Scientist: The target is a HEPN domain-containing protein from Archaea, possibly just one domain of it.

Target sequence: MIVEKAREWLKKAETDLKVANILIREGIYDYSLFHSQQAVEKYLKAFLTYHNKPFGKTHNIPLLLSLCAEIDQSFEDLLKLDFSILFPLGVTIRYPIGREVTEDEAKEAIEIAEKVREFILRKTG

Starting minibinder sequence: QEKLTRSASFLLRLLKMQFKRLKKDAKKYGMSKEEFKKQLKENFGPEKLEKLLKQISGSKNPELFVKEMKDYMKKEVGFDFDFFEEENQ

Structure prediction before any mutation:
Amino acid sequence: MIVEKAREWLKKAETDLKVANILIREGIYDYSLFHSQQAVEKYLKAFLTYHNKPFGKTHNIPLLLSLCAEIDQSFEDLLKLDFSILFPLGVTIRYPIGREVTEDEAKEAIEIAEKVREFILRKTG
Amino acid sequence: QEKLTRSASFLLRLLKMQFKRLKKDAKKYGMSKEEFKKQLKENFGPEKLEKLLKQISGSKNPELFVKEMKDYMKKEVGFDFDFFEEENQ
Repeated sequence: MIVEKAREWLKKAETDLKVANILIREGIYDYSLFHSQQAVEKYLKAFLTYHNKPFGKTHNIPLLLSLCAEIDQSFEDLLKLDFSILFPLGVTIRYPIGREVTEDEAKEAIEIAEKVREFILRKTG
Repeated sequence: QEKLTRSASFLLRLLKMQFKRLKKDAKKYGMSKEEFKKQLKENFGPEKLEKLLKQISGSKNPELFVKEMKDYMKKEVGFDFDFFEEENQ
């Protein structure tokens, strides 16, 4: 049941990443970035669920990464990536300024999400 | 000779990444000083930082954690930044 619940998170994460890739090809960069963020969040939740680690109702990727690192120190290797594009502040800044997400930002987010996917699948497979 | 736990230090590094992007985007896209201060308070205020720290295992010394982040942000901003009144509490 815990392994099945973790697989449900993985399936949802895979779907979000697939959608992010579709949306970037369609030039819908803000929604692509949103789905990249959702994918990473769900991959991290899958890892935590797989290890029976509670995480509450959180969407905070820094916190989720920290909880994962408590289980497995190799998550420190992920800090070579600049996760900040996936943090909620990026969305908040766009709202007050009215600025749109660029193609390069959407690509940055997908690249990070793909690396997180690879990392998590190795740890849960 | 106080030190953060390994987990608290990991979280702090991620929060610094978050701060750096906020600062970069705020400057690049012309965020007002008031909106920037609001974002800092909402995302890096003492209560927010303590709440995050509480959620990681064995974390202690929230005063040091808050101080470390406040000192970092004050150094990086380089202008009048007084929503953390007398940061040495």

Colleague: All the structures and binding changes we discuss are computed predictions, not experimental observations.

Scientist: The first step is p.Arg21Ser, in the binder's first helix. Arg21 forms salt bridges with target Asp82 and Glu108, hydrogen-bonds to Ser84 and touches Ile85. How does the variant compare with the starting design?

Colleague: It is predicted to bind comparably, so the start remains the current lead. Ser21 hydrogen-bonds to the backbone of target Ser84 and touches Phe87. The lost salt bridges seem dispensable, or are offset by a new one between binder Lys28 and target Glu105.

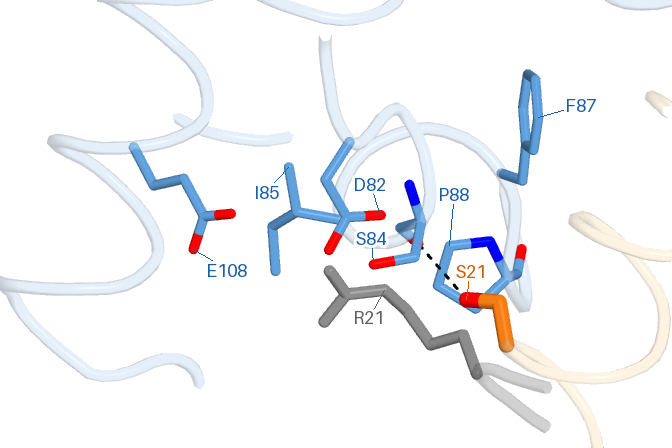
Close-up of p.Arg21Ser near target Asp82, Ser84, Phe87 and Glu108, with the old side chain gray, the new one orange and target residues blue. The close-ups each come from a single predicted structure, whose polar contacts are dashed; only those that persist from model to model count as bonds in the text.

Scientist: Does p.Arg6Gln/p.Ser7Ala/p.Arg21Thr enhance binding? Besides Arg21, it replaces first-helix Arg6, which hydrogen-bonds to target Gln73 and pairs with Glu76, and Ser7, which rests against target Glu70.

Colleague: No, it reduces predicted binding and is dropped. Gln6 only hydrogen-bonds to target Glu76, Ala7 still meets Glu70, and Thr21 lies against Phe87 and Pro88. Losing Arg6's charge pairing may matter, but no mutation is isolated.

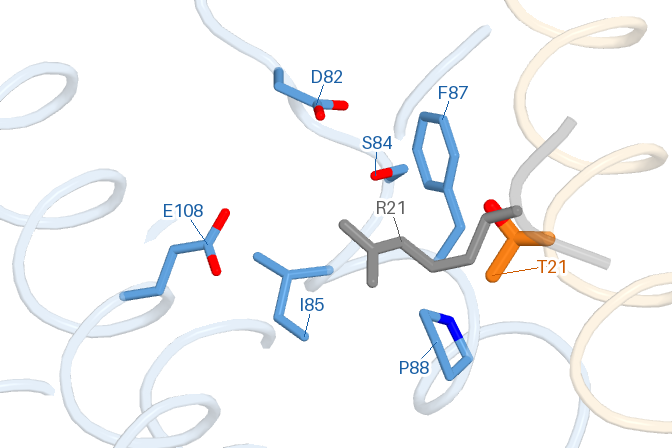
Close-up of p.Arg21Thr with target Asp82, Ser84, Phe87, Pro88 and Glu108.

Scientist: Is p.Arg21Gly, which removes that salt-bridging side chain entirely, a stronger binder than the current lead?

Colleague: Yes, it is modelled as stronger and becomes the current lead. Gly21 only grazes target Ser84, while binder Leu11 gains target Ser66 and binder Lys28 pairs with target Glu105. Serine brings those gains too, so contacts don't explain the difference. Perhaps having no side chain lets the helix settle closer.

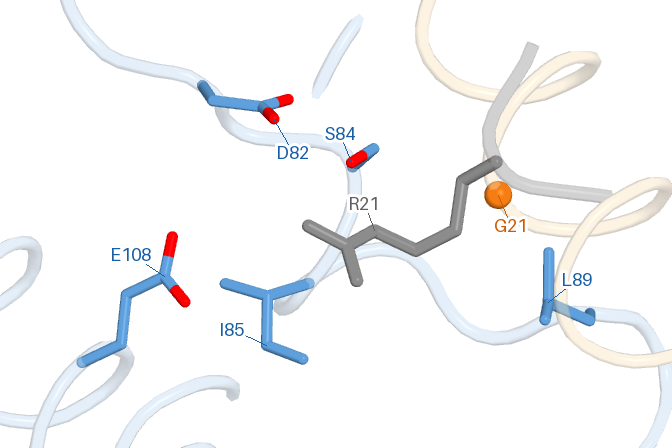
Close-up of p.Arg21Gly with target Asp82, Ser84, Ile85 and Glu108.

Scientist: First-helix Leu14 nestles against target Pro62, Leu65 and Leu79, and Leu15 brushes Pro62. In a binder loop, Ser57 hydrogen-bonds to target Glu70. With p.Leu14Met/p.Leu15Asn/p.Ser57Asn, would binding get stronger?

Colleague: No, it is expected to stay about the same, so the lead stands. Met14 keeps target Pro62 and Leu65, trading Leu79 for Phe83 and Phe87. Asn15 remains peripheral, and Asn57 keeps the backbone hydrogen bond to target Glu70. Methionine plausibly fits because it is also hydrophobic.

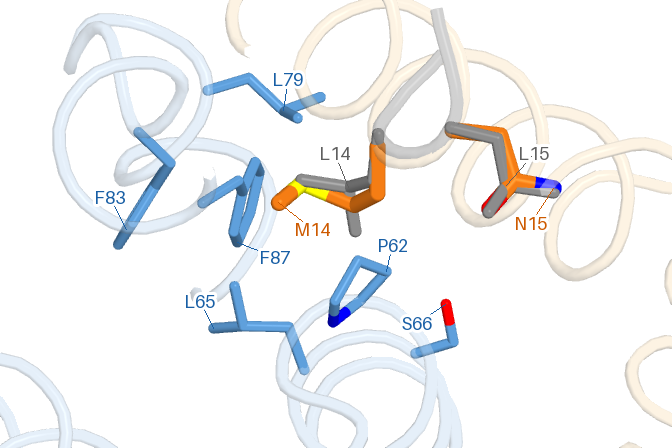
Close-up of p.Leu14Met/p.Leu15Asn with target Pro62, Leu65, Leu79, Phe83 and Phe87.

Scientist: Gln39, in the binder's second helix, skims target Leu89 and Gly90. Is binding impaired by p.Gln39Val?

Colleague: No, the model has it preserved, and the lead is unchanged. Val39 makes no lasting contact with the target, suggesting that the glutamine contributes little.

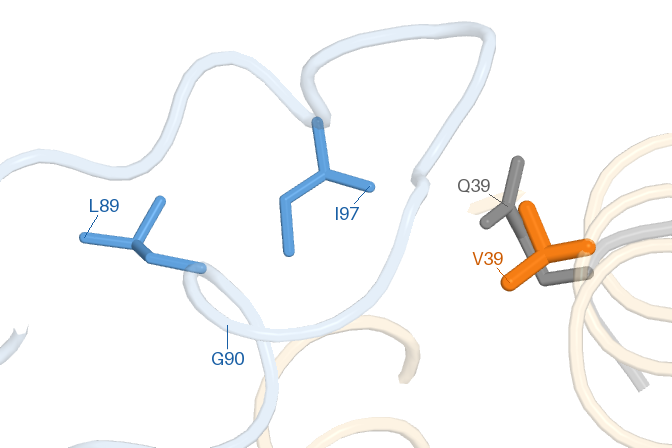
Close-up of p.Gln39Val with target Leu89, Gly90 and Ile97.

Scientist: In the binder's third helix, Leu52 contacts target Asn60 and Leu63, and Gln55 also meets Leu63. Ile56, in the following loop, lightly touches target Leu63, Ser66, Leu67 and Glu70. Is p.Leu52Arg/p.Gln55Gly/p.Ile56Tyr bad news for binding?

Colleague: Yes, predicted binding is far worse, and the variant is discarded. No reliable bound arrangement emerges, so there are no new contacts to read. A charge beside target Leu63, a helix-loosening glycine and a bulky ring could each be responsible.

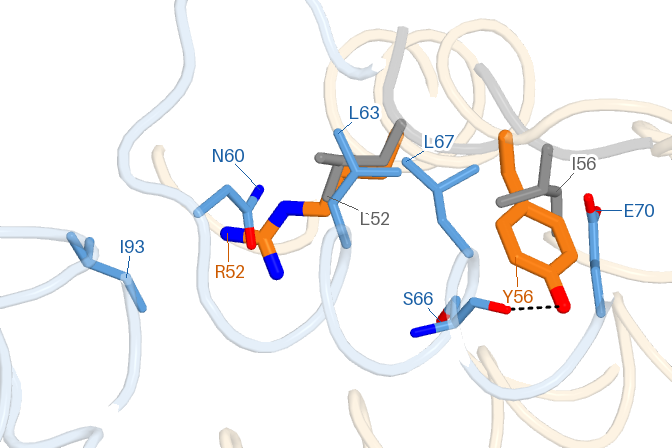
Close-up of p.Leu52Arg/p.Ile56Tyr with target Asn60, Leu63, Ser66, Leu67 and Glu70.

Scientist: How does p.Leu52Met alone, replacing the same leucine against target Asn60 and Leu63, compare with the current lead?

Colleague: Computed binding is comparable, so we keep the leucine. Met52 touches those target residues more lightly. A flexible nonpolar side chain seems adequate here, even with looser packing.

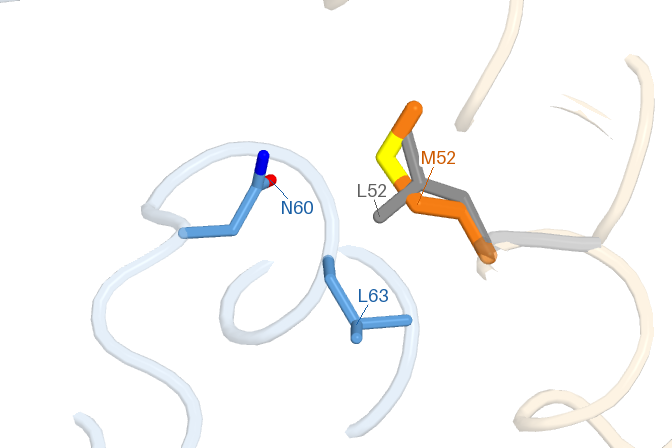
Close-up of p.Leu52Met with target Asn60 and Leu63.

Scientist: Does p.Phe84Leu enhance binding? Phe84 sits in a loop near the binder's C-terminus, with no persistent target contact.

Colleague: No, predicted binding is unaltered, as is the lead. Leu84 doesn't reach the target either, which probably explains the indifference.

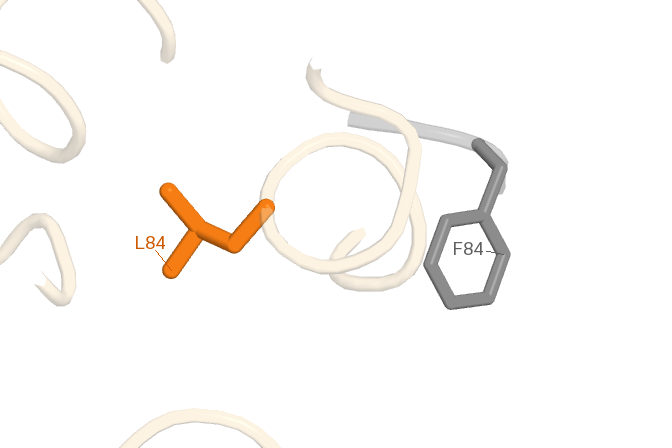
Close-up of p.Phe84Leu, with the old binder laid onto the new pose and no target residue near enough to draw.

Scientist: Back to binder Leu14, against target Pro62, Leu65 and Leu79. Is p.Leu14Asp a stronger binder than the current lead?

Colleague: No, it is predicted to be far weaker, with no trustworthy docked structure, and is rejected. Burying a carboxylate among nonpolar side chains likely costs it water without supplying a partner. Together with the tolerated methionine, this suggests position 14 needs to be hydrophobic.

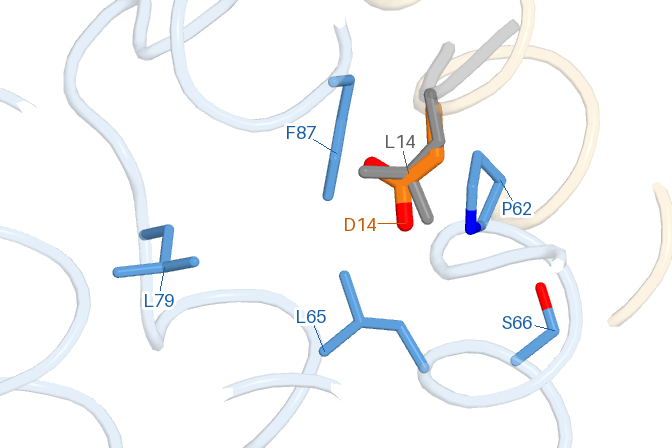
Close-up of p.Leu14Asp with target Pro62, Leu65, Leu79 and Phe87.

Scientist: On the first helix, Leu11 contacts target Pro62 and Ser66, and Arg13 leans on Leu79. Binder Ile56 sits loosely by the target helix carrying Glu70. Would p.Leu11Trp/p.Arg13Glu/p.Ile56Leu strengthen binding?

Colleague: No, it would weaken greatly in the model, so the lead stays. Trp11 exchanges target Pro62 for Leu63, Glu13 still meets Leu79, and Leu56 makes only glancing contacts. The indole may be too large, or the new negative charge may repel target Glu76 nearby; the effects can't be separated.

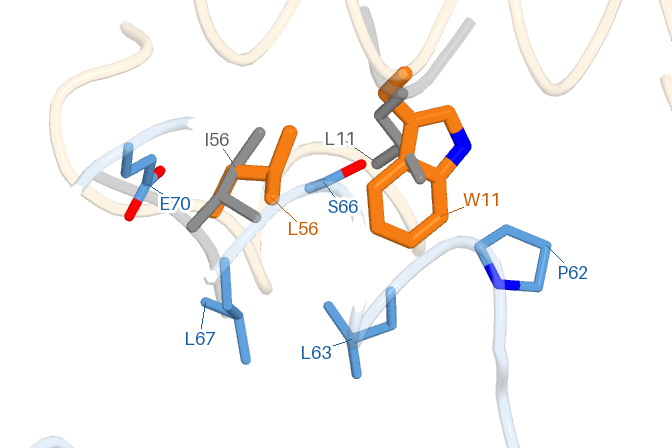
Close-up of p.Leu11Trp/p.Ile56Leu with target Pro62, Leu63, Ser66, Leu67 and Glu70.

Scientist: First-helix Asp25 forms a salt bridge with target Arg99, while binder Gln39 and Ile56 make only the light contacts we've seen. Is binding impaired by p.Asp25Glu/p.Gln39Val/p.Ile56Leu?

Colleague: Not at all; it is predicted to be enhanced, and this becomes the current lead. Glu25 keeps the salt bridge and also reaches target Leu89. Leu56 now sits firmly against target Ser66, Leu67 and Glu70, while Val39 stays clear. As p.Gln39Val alone is neutral, closer packing at 25 or 56 is the likelier cause, though neither is isolated.

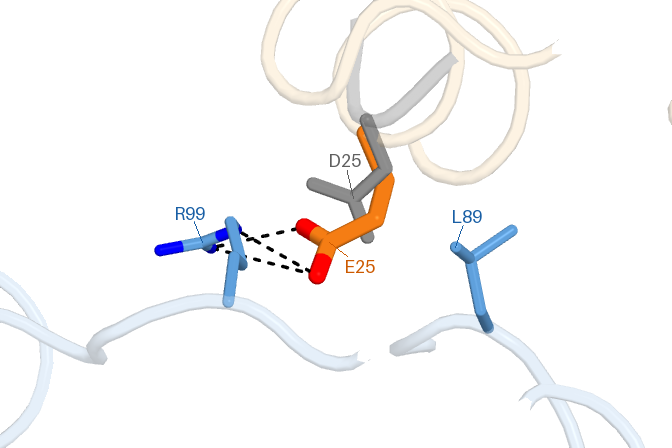
Close-up of p.Asp25Glu with target Leu89 and Arg99.

Scientist: Is p.Lys38Glu/p.Ser59Leu/p.Lys60Asp bad news? Lys38 is in the binder's second helix, Ser59 and Lys60 are in a loop, and none steadily touches the target.

Colleague: It is neither good nor bad for predicted binding, and isn't kept. The replacements also stay off the target, which is probably why even charge reversals pass unnoticed.

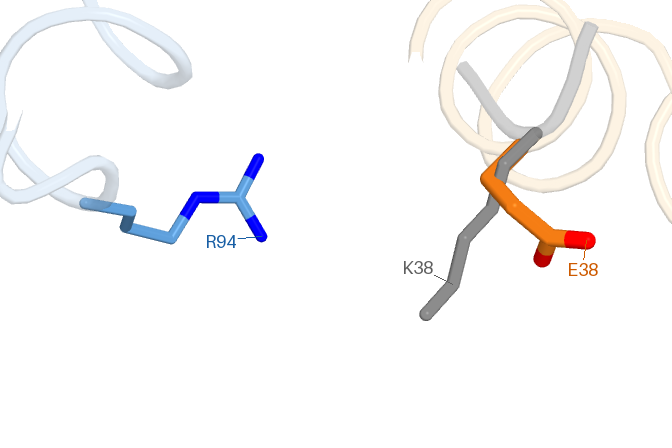
Close-up of p.Lys38Glu with target Arg94.

Scientist: Binder Ser7 now hydrogen-bonds to target Glu70, Glu25 engages target Leu89 and Arg99, and binder loop residue Gly30 has no partner. Following p.Ser7Thr/p.Glu25Asp/p.Gly30Lys, how does binding compare?

Colleague: It is computed to be comparable, leaving the lead in place. Thr7 retains a hydroxyl and the hydrogen bond, and Lys30 finds no partner. Asp25 loses target Arg99 and Leu89 and touches Pro88 instead. That cautions against crediting Glu25 alone for the earlier gain.

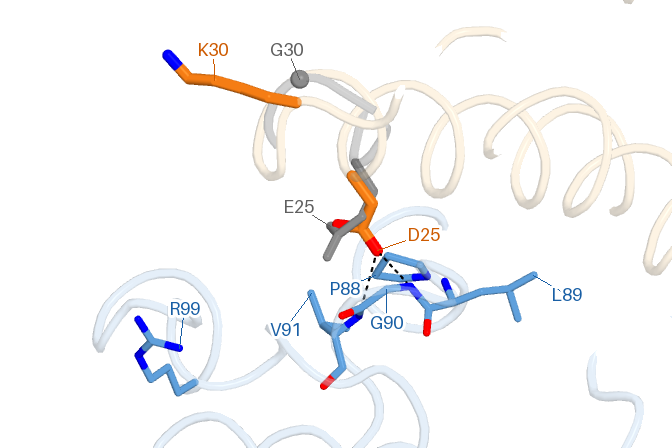
Close-up of p.Glu25Asp/p.Gly30Lys with target Pro88, Leu89 and Arg99.

Scientist: Does p.Arg6Leu/p.Leu11Ser/p.Gln18Glu enhance binding? Along the first helix, Arg6 holds target Gln73 and Glu76, Leu11 covers Pro62 and Ser66, and Gln18 rests on Phe87.

Colleague: No, it sharply reduces predicted binding and is set aside. Leu6 merely brushes target Gln73, and Ser11 merely brushes Ser66. Glu18 stays on target Phe87, placing a charge by a nonpolar ring. Lost charge pairing and lost hydrophobic cover may both contribute.

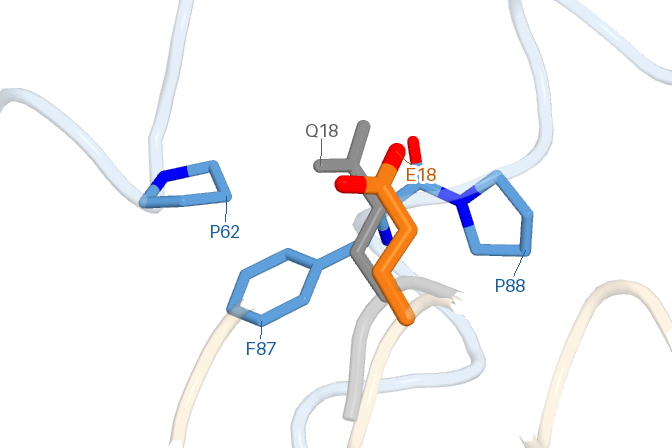
Close-up of p.Gln18Glu with target Pro62, Phe87 and Pro88.

Scientist: Is p.Lys38Glu by itself, at that noncontacting second-helix position, a stronger binder than the current lead?

Colleague: No, it is modelled as equivalent and isn't adopted. Glu38 forms no stable contact, even with target Arg94 in the vicinity. Binder Tyr29 loses target Ile97 without apparent cost.

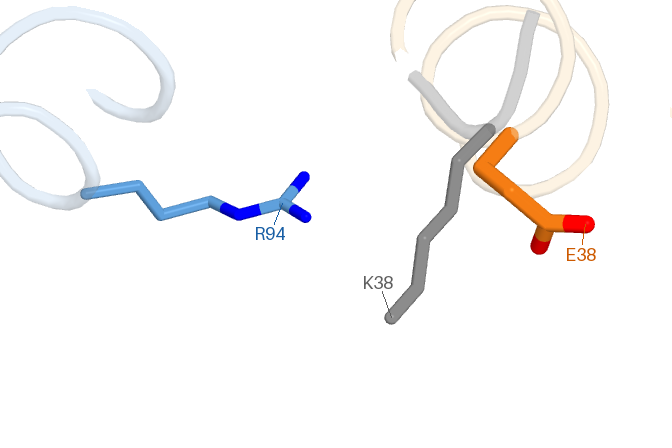
Close-up of p.Lys38Glu with target Arg94.

Scientist: Binder Leu11 lies on target Pro62 and Ser66, first-helix Leu22 skims target Phe87, Pro88 and Leu89, and second-helix Glu42 is off the interface. If the binder carried p.Leu11Ala/p.Leu22Gln/p.Glu42Met, would binding get stronger?

Colleague: No, it is expected to weaken, so the lead holds. Ala11 loses target Pro62 and hardly reaches Ser66, Gln22 settles against Leu89, and Met42 remains unengaged. Tryptophan, serine and alanine at 11 all lose target Pro62 in variants predicted to be weaker. That points toward leucine, although each comes with other mutations.

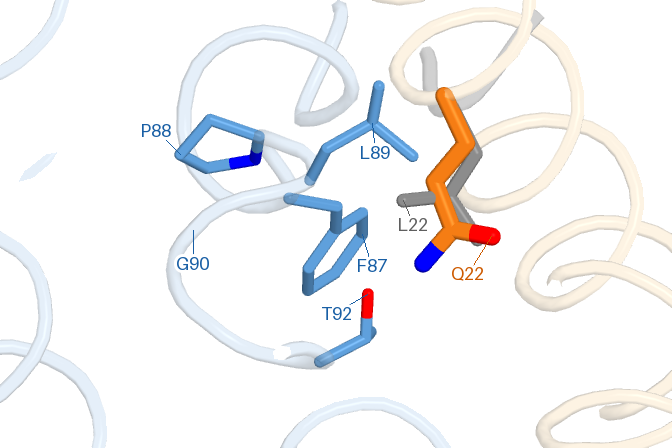
Close-up of p.Leu22Gln with target Phe87, Pro88 and Leu89.

Scientist: First-helix Phe10 spans target Leu65, Ser66, Ala69, Glu76 and Leu79. Binder Leu15 now contacts target Pro62, and Glu42 contacts nothing on the target. Is binding impaired by p.Phe10Leu/p.Leu15Ile/p.Glu42Ala?

Colleague: Yes, severely in the prediction, and the variant is dropped. Leu10 retains only target Ser66, while Ile15 and Ala42 have no steady contact. The smaller leucine probably can't fill the space the ring occupies, though the other mutations may share the blame.

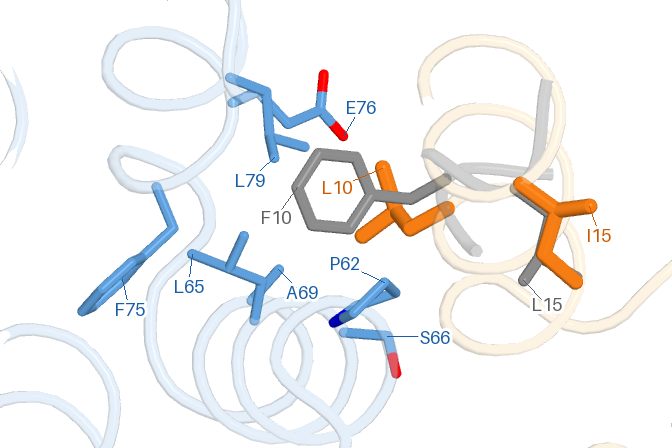
Close-up of p.Phe10Leu/p.Leu15Ile with target Pro62, Leu65, Ser66, Ala69, Glu76 and Leu79.

Scientist: Binder Ser57 has both side-chain and backbone hydrogen bonds with target Glu70. Is p.Ser57Gly bad news?

Colleague: Yes, predicted binding falls, so serine stays. Gly57 loses its hold on the target altogether. Since the asparagine variant keeps the backbone bond and is tolerated, glycine may make the loop too mobile to maintain it.

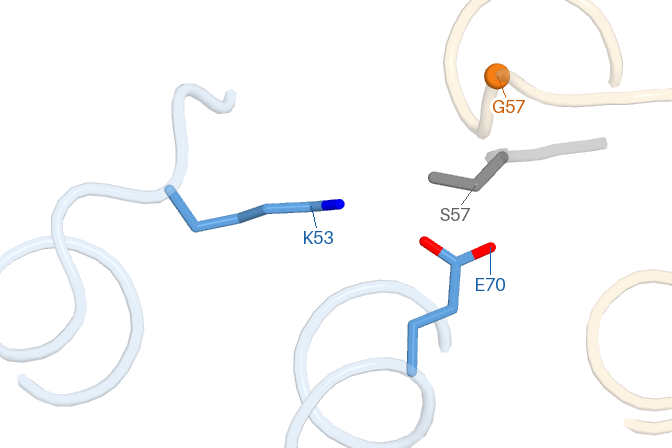
Close-up of p.Ser57Gly with target Lys53 and Glu70.

Scientist: How does p.Phe84Leu compare on the current lead, where the binder's Phe84 is still away from the target?

Colleague: It is again predicted to bind comparably and isn't carried forward. Leu84 remains out of contact. Binder Leu22 and Val39 pick up target Val91, with no evident benefit.

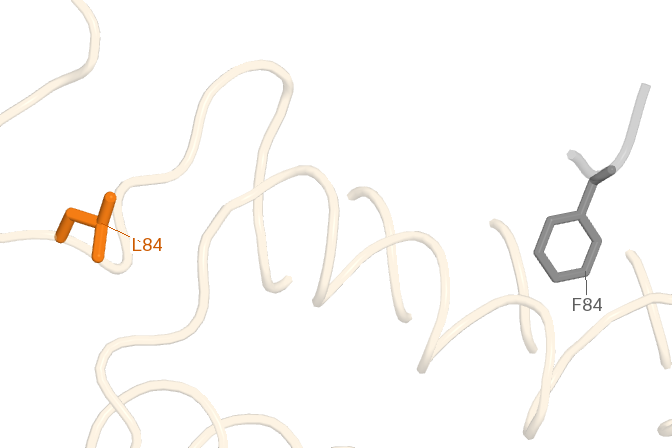
Close-up of p.Phe84Leu, with the old binder overlaid on the new pose and no target residue close enough to show.

Scientist: Which design is best overall?

Colleague: The one carrying p.Arg21Gly/p.Asp25Glu/p.Gln39Val/p.Ile56Leu. It has a confidently modelled interface and is predicted to bind far better than the start.

Final sequence: QEKLTRSASFLLRLLKMQFKGLKKEAKKYGMSKEEFKKVLKENFGPEKLEKLLKQLSGSKNPELFVKEMKDYMKKEVGFDFDFFEEENQ

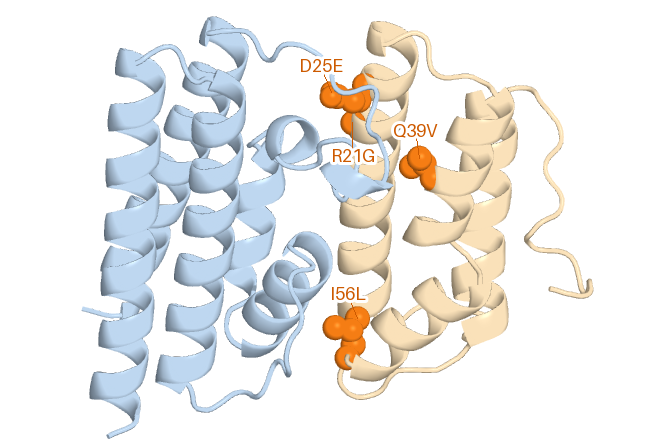
The whole final complex, with the target pale blue, the binder pale orange and side chains that differ from the start as orange spheres.

Scientist: So what does this target want from a binder?

Colleague: The predictions favor a hydrophobic first-helix face over target Pro62, Leu65, Ala69 and Leu79. That means an aromatic ring at binder position 10, leucine at 11, and leucine or methionine at 14. Around it, they favor Arg6 for target Gln73 and Glu76, and a small hydroxyl-bearing residue at 7 and a hydrogen-bonding loop residue at 57 for target Glu70.

Glycine does best at binder position 21, despite arginine's salt bridges. An acid at 25 can pair with target Arg99, though that seems optional. Medium-sized nonpolar side chains at binder positions 52 and 56 suit the target surface around Leu63 and Leu67, while changes at 38, 39 and 84 make little difference.

The clearest things to avoid, by these predictions, are aspartate at binder position 14 and glycine at 57. Shrinking Phe10, resizing Leu11, removing Arg6's charge, or bringing charge, glycine and bulk into positions 52 to 56 also looks unfavorable, though that evidence comes from combined mutations.